The binder covers a patch of ferrous iron transport protein A (FeoA) where a helix lies beside a β-strand. Leucine, methionine and valine give the patch a nonpolar middle, and charged side chains line its rim.

The target sequence is: MIKKLSELKSGEQGTLSSYGTGGDLELKRHLLGMGFIKGADIEVEKVAPLGDPMQIKVKGYSVCLRKEEARNIDVEV

The starting binder, a nanobody, is: QVQLQESGGGLVQPGSSLRLSCAASGFTFSSYNMAWVRQAPGKGPEWVSSIYKTGAASWYATSVKGRFSISRDNPSKTLYLQMNSLRPEDSAVYYCARIRPGGEPWDYDYRGQGTQVTVSS

Computed backbone of the complex, before any changes:
């Protein structure tokens, strides 16, 4: 099943599937360089009380990402 | 001339909060990713947190996730680190660092003189 990263709730896990086209290309390159790539295992650790941003665990670190950027990321659950 | 000036450190008890500030000048602040790096006596530098140039994404070392929050205010050219639930192991000199464009997330080309944070019971 494919969902947008922005749709996942705290404690949900998945595998990064793809990035959408468009958006901030420099941010996408930075995420890819840090290992936020297709096939990476991810877990949503928490979502801020107002629903933005999301904190996501990846091997070796956590990333906080605004929902507007997370809407462009597909995850396989 | 690139300048980074940290402030807001101090001596606090475990469980306390502190907010660090870093005033930037001499470069286009909004064009650079920024980081906080800390160094305890007798240890090497430890990456703490980084933030994307627009503020759209931030990254945290596992040791500080959930307790620390990095932010930036591009109009005022200021980087912040909100530190909550401080522990004795957080004691260190904290440096504001500029990340080299196109380099690894911990590839710093400039850092400030640092601000001391001491957490003691």
């Amino acid at each position: 099943m494919i969902k947008k990263l922005s749709e996942l709730k705290s404690g949900e896990q998945g595998t990064l599937s793809s990035y959408g086209t468009g958006g901030d290309l420099e941010l996408k390159r930075h995420l890819l360089g840090m290992g936020f790539i297709k096939g990476a295992d991810i877990e949503v650790e928490k979502v801020a009380p107002l629903g933005d941003p999301m904190q996501i665990k990846v091997k070796g670190y956590s990333v906080c990402l605004r929902k507007e950027e997370a809407r462009n990321i597909d995850v396989e659950v | 001339q690139v300048q980074l000036q940290e402030s807001g450190g101090g001596l606090v008890q475990p469980g306390s909060s502190l907010r660090l500030s870093c005033a930037a000048s001499g470069f286009t602040f909004s064009s650079y990713n920024m980081a906080w790096v800390r160094q305890a006596p007798g240890k090497g530098p430890e990456w703490v947190s980084s933030i994307y140039k627009t503020g759209a994404a931030s990254w945290y070392a596992t040791s500080v996730k959930g307790r620390f929050s990095i932010s930036r205010d591009n109009p005022s050219k200021t980087l912040y680190l909100q530190m909550n639930s401080l522990r004795p192991e957080d004691s260190a000199v904290y440096y504001c660092a500029r990340i080299r464009p196109g380099g690894e997330p911990w590839d710093y080309d400039y850092r400030g003189q640092g601000t001391q944070v001491t957490v003691s019971s």

Numbering runs sequentially along each chain, not by an antibody scheme. Every structure and binding outcome here is computed, and nothing has been measured.

The binder's CDR2 loop and adjoining framework form backbone hydrogen bonds with target Ser62, Cys64 and Arg66, while CDR3 meets the helix. Each mutant is built from and compared with the template, meaning the best design so far.

## Mutant 1: Y52L/P105L

In CDR2, Tyr52 lies against target Asp24, Glu26 and Leu27, hydrogen bonding to Asp24 and the Leu27 backbone. In CDR3, Pro105 rests on target His30 and Met34. Is predicted binding worse or better with Y52L/P105L?

Result: Neither; it is about the same, and the template stays. The mutant cannot be placed reliably on the target, so contacts cannot explain the tie.

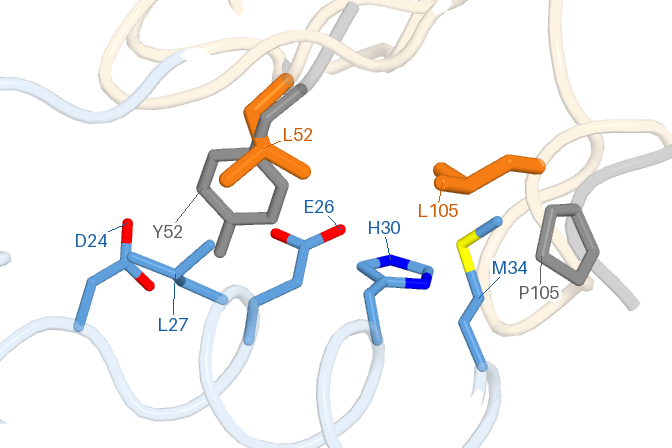
Y52L/P105L near target Asp24, Glu26, Leu27, His30 and Met34, with old side chains gray, new ones orange and target residues blue. Only one of the repeated predictions is pictured each time, with dashes for its possible hydrogen bonds; the text goes by what most predictions agree on, which may be fewer bonds.

## Mutant 2: S58T

Ser58 in CDR2 shares a backbone hydrogen bond with target Cys64. Is predicted affinity lower or higher after S58T?

Result: Essentially the same, so the substitution is not kept. Threonine makes the same bond, probably because only main-chain atoms are needed.

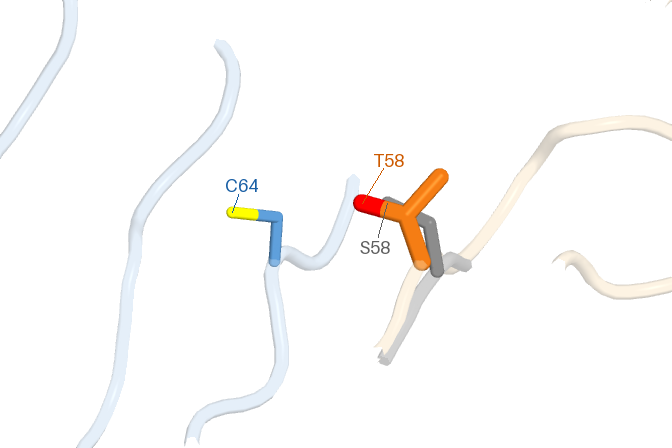
S58T beside target Cys64.

## Mutant 3: G55D

Gly55 in CDR2 only grazes target Arg66. Does G55D help or harm predicted binding?

Result: It helps greatly, and this mutant becomes the template. Asp55 forms a salt bridge with target Arg66. Elsewhere, binder Trp47, Trp59 and Pro105 gain contact with target Met34, Leu27 and Gly33, respectively. The charge pair may contribute, as may replacing a flexible glycine.

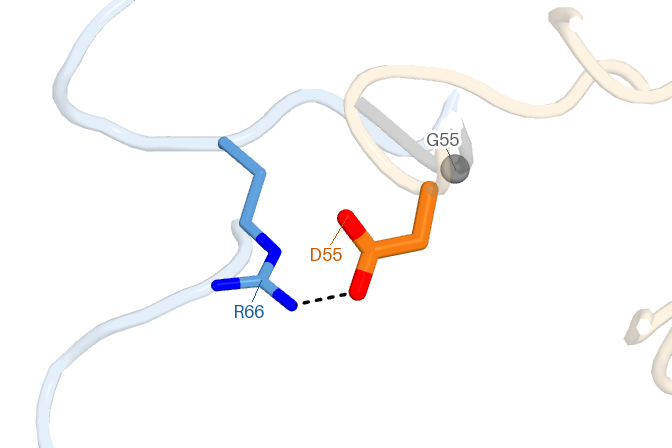
G55D beside target Arg66.

## Mutant 4: Y52Q/D55E

Binder Tyr52 hydrogen bonds to target Asp24 and Leu27, and binder Asp55 pairs with target Arg66. Does Y52Q/D55E undermine the template's predicted binding?

Result: Yes, severely, and no dependable bound structure emerges. Losing the ring or lengthening the acidic side chain could each be responsible.

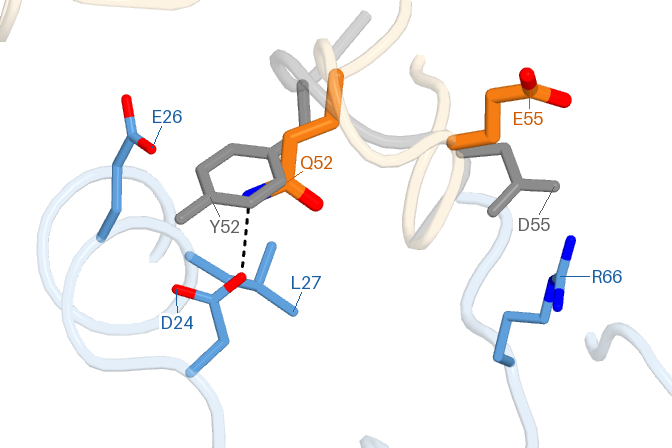
Y52Q/D55E with target Asp24, Glu26, Leu27 and Arg66.

## Mutant 5: A57L

Ala57 in CDR2 lightly brushes target Leu27, Cys64 and Leu65. Is modelled binding worse or better with A57L?

Result: Far worse, with the binder's placement uncertain. Both neighbours of this position bond to the target's backbone, so a bulky leucine may push the chains apart.

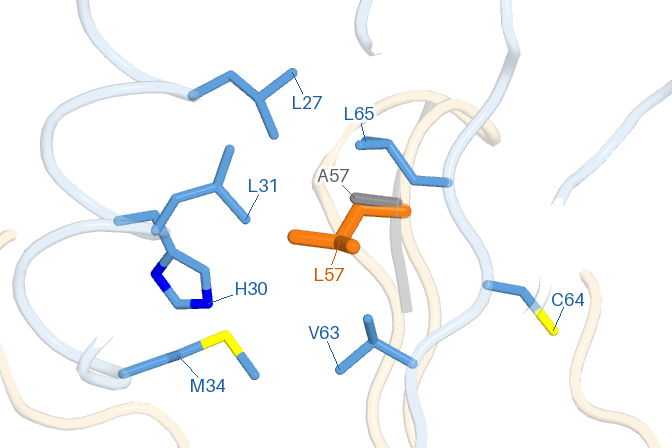
A57L among target residues including Leu27, Cys64 and Leu65.

## Mutant 6: W59D/P105L

Trp59 in CDR2 nestles among target Leu27, His30, Leu31, Met34, Tyr61 and Val63. Binder Pro105 meets target His30, Gly33 and Met34. Is expected affinity lower or higher after W59D/P105L?

Result: Much lower, and the model finds no convincing complex. Burying a charge among nonpolar residues is probably costly, though the proline substitution may contribute too.

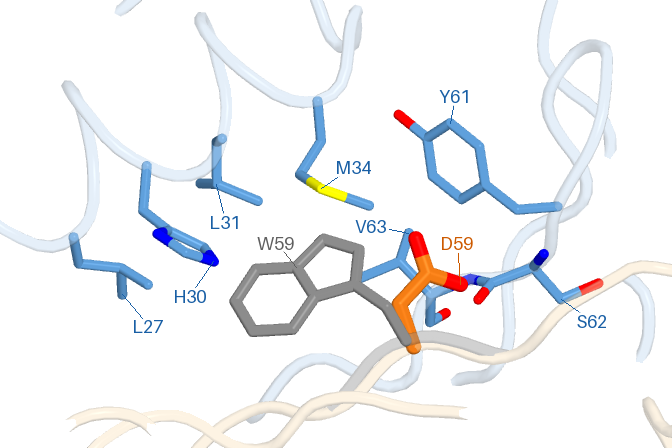
W59D, laid onto the template's pose, with target residues including Leu31, Met34, Tyr61 and Val63.

## Mutant 7: K53N

Lys53 in CDR2 forms a salt bridge with target Glu26 and lies along it. Plainly put, is K53N predicted to help or harm binding?

Result: It harms it badly, leaving no trustworthy pose. Asparagine is short and neutral, so loss of the charge pair is the likely cause.

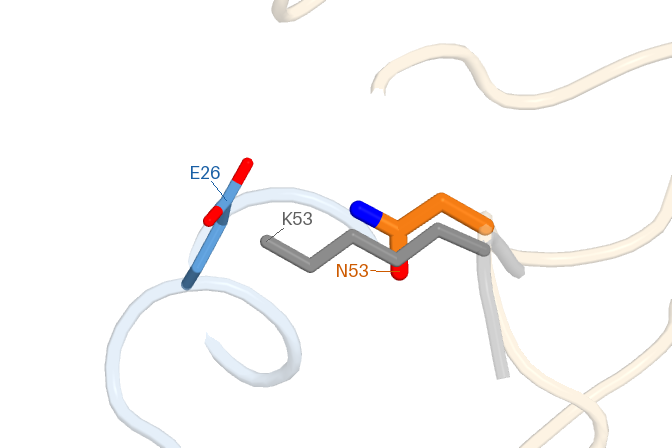
K53N beside target Glu26.

## Mutant 8: Y52F

Binder Tyr52 offers target Asp24, Glu26 and Leu27 both a ring and a hydroxyl. Does Y52F, which removes only the hydroxyl, undermine computed binding?

Result: Yes, it is worse. Phe52 touches the same residues but loses the hydrogen bonds to target Asp24 and Leu27, suggesting that they matter in this template. Binder Asn33, Trp47 and Pro105 also lose contacts, although the backbone of binder Gly103 gains a hydrogen bond to target His30.

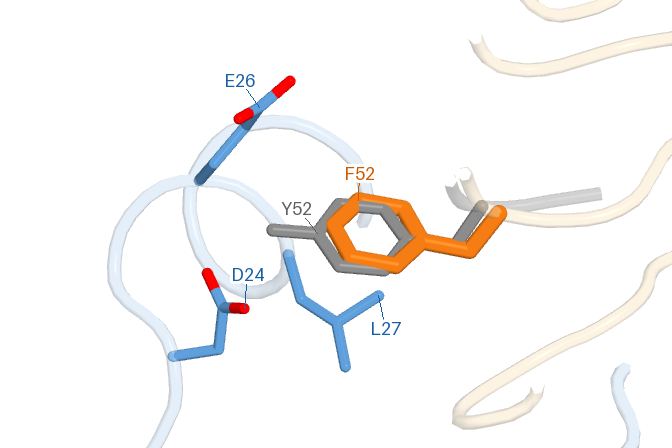
Y52F with target Asp24, Glu26 and Leu27.

## Mutant 9: Y52A/I99V

Binder Tyr52 covers target Asp24, Glu26 and Leu27, whereas Ile99 in CDR3 has no consistent target contact. Is predicted binding worse or better with Y52A/I99V?

Result: Far worse, without a reliable structure. Alanine may leave a gap at the interface, but an effect of valine on CDR3 cannot be excluded.

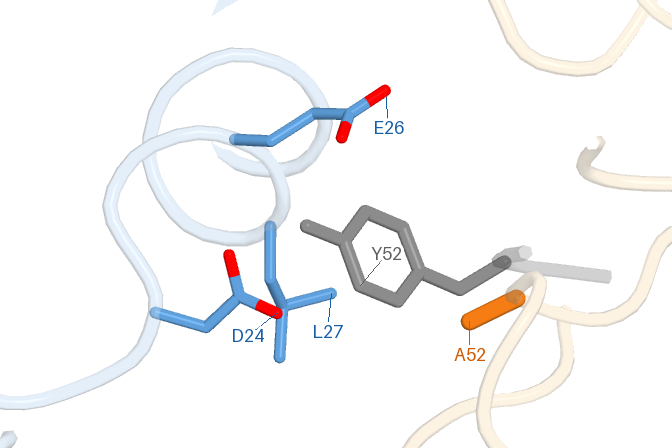
Y52A with target Asp24, Glu26 and Leu27.

## Mutant 10: D55W

Binder Asp55 makes a salt bridge with target Arg66. Is modelled affinity lower or higher after D55W?

Result: Neither; it is essentially the same, and Asp55 stays. Tryptophan hardly reaches the arginine, so the salt bridge appears dispensable. Perhaps much of the earlier gain comes from replacing glycine and steadying the loop.

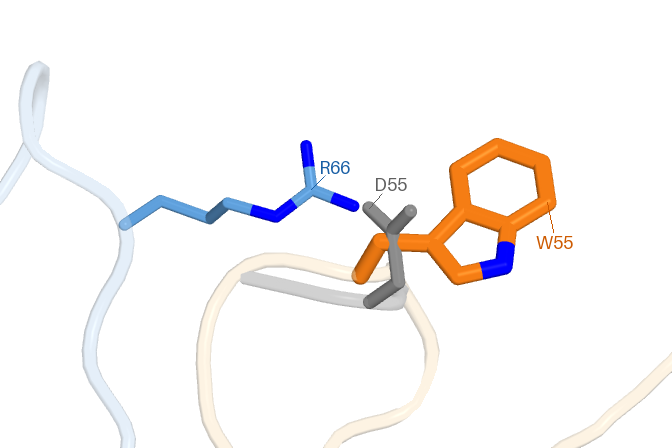
D55W beside target Arg66.

## Mutant 11: K53N/W59H

Binder Lys53 pairs with target Glu26, and binder Trp59 spans the nonpolar middle of the site. Does K53N/W59H help or harm expected binding?

Result: It harms it greatly, and the pose is unresolved. K53N causes a large drop alone, so this says little about histidine at position 59.

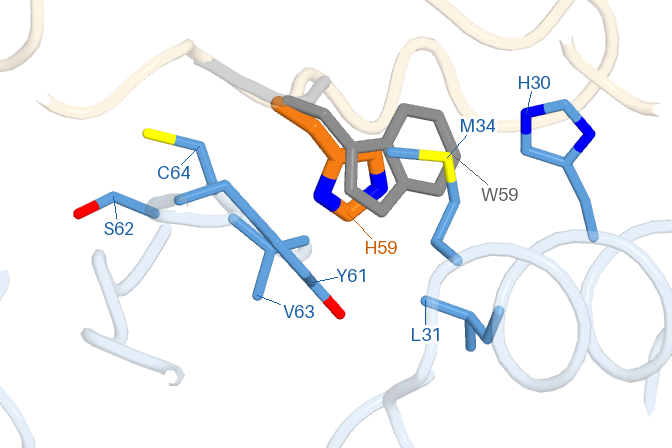
W59H, laid onto the template's pose, with target residues including His30, Met34 and Tyr61.

## Mutant 12: D55W/W59F

Binder Asp55 pairs with target Arg66, while binder Trp59 reaches from target Leu27 to Tyr61. Does D55W/W59F undermine the template's predicted binding?

Result: Yes, it weakens it. Trp55 only skims target Arg66, and Phe59 keeps most of its predecessor's partners but misses target Leu27. Binder Asn33, Lys53 and Tyr60 also lose contacts. Since D55W alone is neutral, the smaller ring at position 59 is the likelier cause.

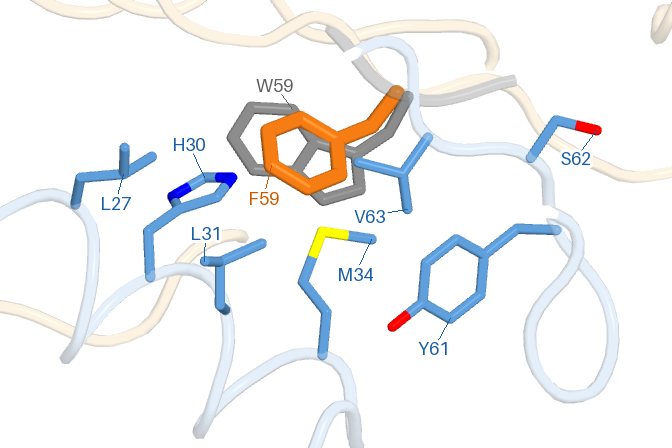
W59F among target residues including Leu27, Leu31, Met34 and Tyr61.

## Mutant 13: D55R

Binder Asp55 sets a negative charge against target Arg66. Is computed binding worse or better with D55R?

Result: Worse. Arg55 makes only glancing contact with target Arg66, and binder Lys53 fits less closely against target Glu26. Neutral tryptophan is tolerated here, so repulsion between positive charges is a better explanation than bulk or the missing salt bridge.

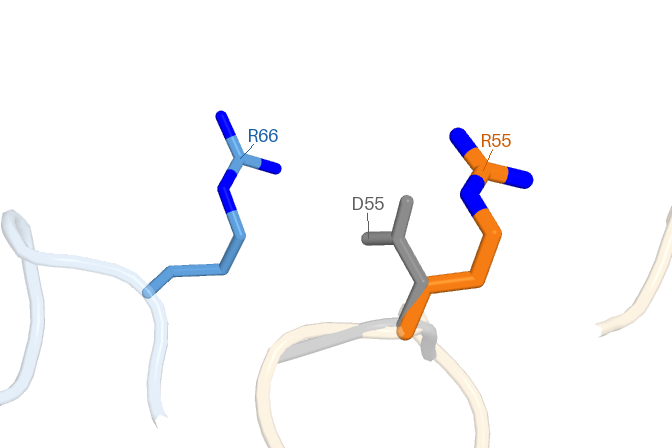
D55R beside target Arg66.

## Mutant 14: A57D/P105E

Binder Ala57 sits near target Leu27, Cys64 and Leu65, and binder Pro105 rests on target His30, Gly33 and Met34. Is predicted affinity lower or higher after A57D/P105E?

Result: Far lower, with no clear binding arrangement. Both substitutions bring charge to largely nonpolar surroundings, and either could account for the loss.

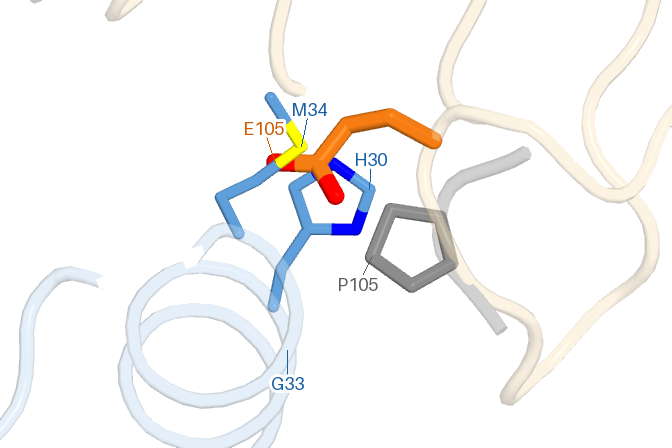
P105E, laid onto the template's pose, with target His30, Gly33 and Met34.

## Mutant 15: W59Q

Binder Trp59 contacts both the target's helix and its strand residues Tyr61 and Val63. Does W59Q help or harm modelled binding?

Result: It harms it severely. Gln59 hydrogen bonds to target His30 and still touches Met34 and Tyr61, but loses Leu27, Leu31 and Val63. Binder Pro105 also parts from target His30. A hydrogen bond apparently cannot replace broad nonpolar contact.

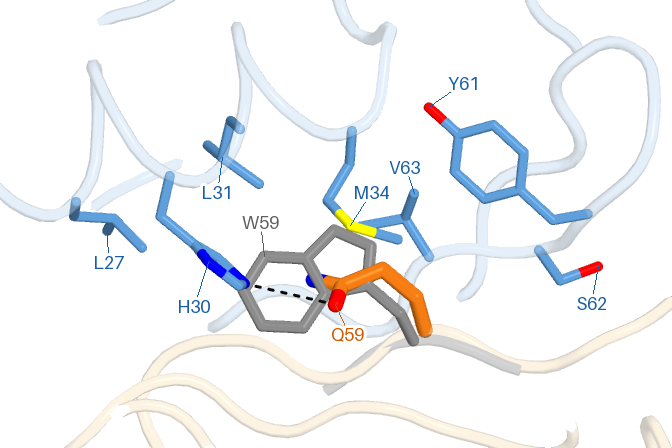
W59Q among target residues including His30, Met34 and Tyr61.

## Mutant 16: N33S

Asn33 in CDR1 hydrogen bonds to target His30. Does N33S undermine what the template is predicted to do well?

Result: No, it builds on it. Predicted binding improves, and this mutant becomes the template. Ser33 scarcely touches the histidine, so the contacts do not explain the gain.

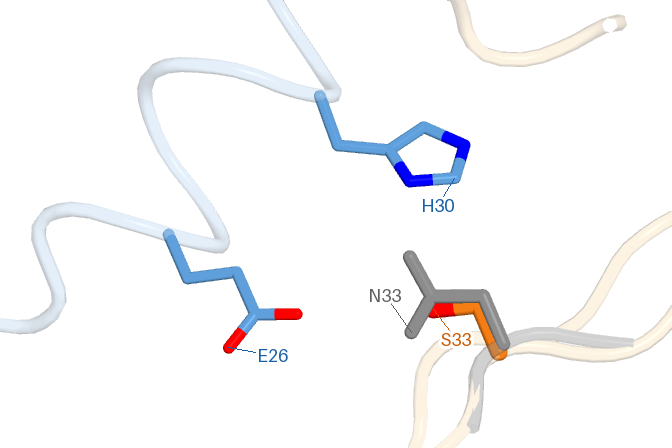
N33S with target Glu26 and His30.

## Mutant 17: K53H

Binder Lys53 still holds its salt bridge to target Glu26. Is expected binding worse or better with K53H?

Result: Far worse. His53 hydrogen bonds to the glutamate, but the salt bridge is gone. Histidine is shorter and mostly uncharged, so this outcome, like that of K53N, suggests a need for positive charge and reach.

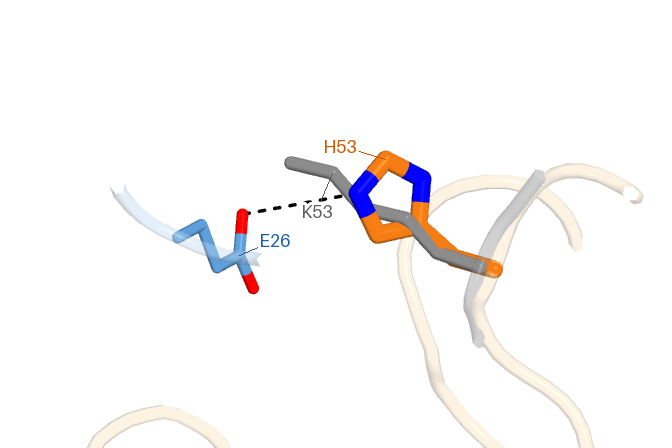
K53H beside target Glu26.

## Mutant 18: S58T/W106H

Binder Ser58 bonds through its backbone to target Cys64, and Trp106 in CDR3 just brushes target Gly33. Is predicted affinity lower or higher after S58T/W106H?

Result: Much higher, and both substitutions enter the template. Thr58 keeps the backbone bond, while His106 settles against target Met34. The earlier tie for S58T points toward W106H, but that test uses a different template, and the two may act together.

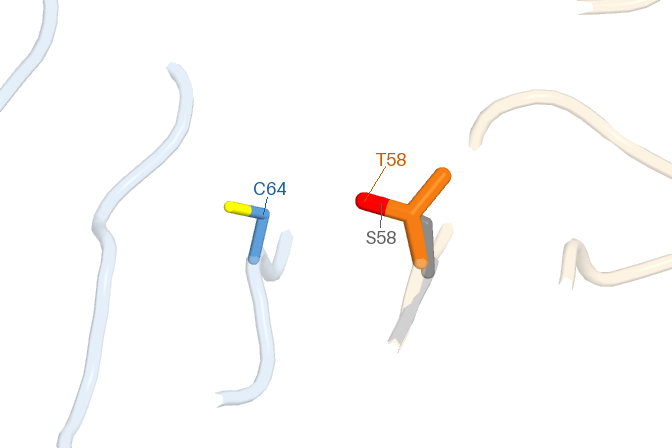
S58T beside target Cys64.

## Mutant 19: A56D

Ala56 in CDR2 shares a backbone hydrogen bond with target Arg66 and touches target Glu69. Does A56D help or harm computed binding?

Result: It harms it greatly, so the template stays. Asp56 keeps the backbone bond and leans on target Arg66, but lies close to target Glu69. Repulsion between the two acids probably outweighs the added contact.

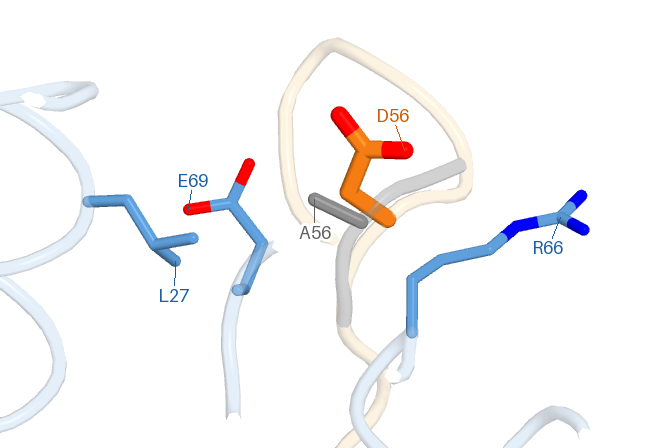
A56D with target Leu27, Arg66 and Glu69.

## What the predictions favor

The best design overall is mutant 18, which carries N33S/G55D/S58T/W106H. It is predicted to bind far better than the starting nanobody, and its interface is modelled with confidence.

Its sequence is: QVQLQESGGGLVQPGSSLRLSCAASGFTFSSYSMAWVRQAPGKGPEWVSSIYKTDAATWYATSVKGRFSISRDNPSKTLYLQMNSLRPEDSAVYYCARIRPGGEPHDYDYRGQGTQVTVSS

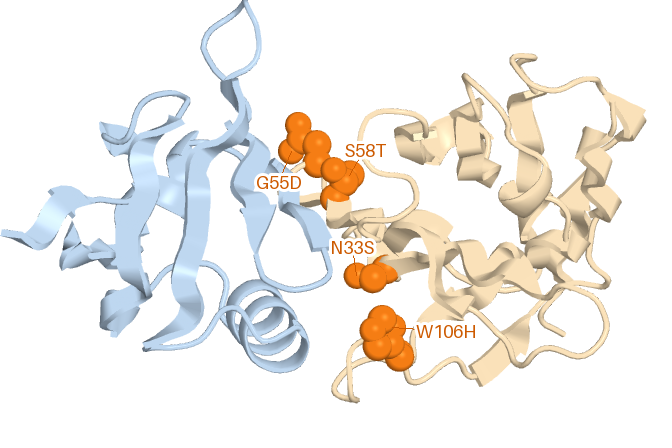
The final complex, with the target pale blue, the binder pale orange and the side chains of N33S/G55D/S58T/W106H as orange spheres.

The predictions favor an interface carried by CDR2 and the nearby framework. Binder positions 56, 58 and 60 pair with the target's backbone, and binder Trp59 covers the nonpolar middle. At the rim, binder Lys53 supplies a long, positive side chain for target Glu26. Binder Tyr52, which hydrogen bonds to target Asp24, is preferred to phenylalanine, though the tie for Y52L/P105L leaves open whether a ring is essential.

At binder position 55, facing target Arg66, aspartate does better than glycine or arginine, and tryptophan does about as well as aspartate. Serine is preferred to asparagine at binder position 33. Binder Thr58 and His106 are favored as a pair, with His106 joining binder Pro105 and Trp47 around target Met34. Binder Thr62 and Lys65 add polar contacts, but their importance is untested.

The predictions argue against shrinking binder Trp59 or making it polar, removing the charge of binder Lys53, and adding bulk at binder Ala57. They also disfavor like charges facing each other, whether a base at binder position 55 near target Arg66 or an acid at binder position 56 near target Glu69.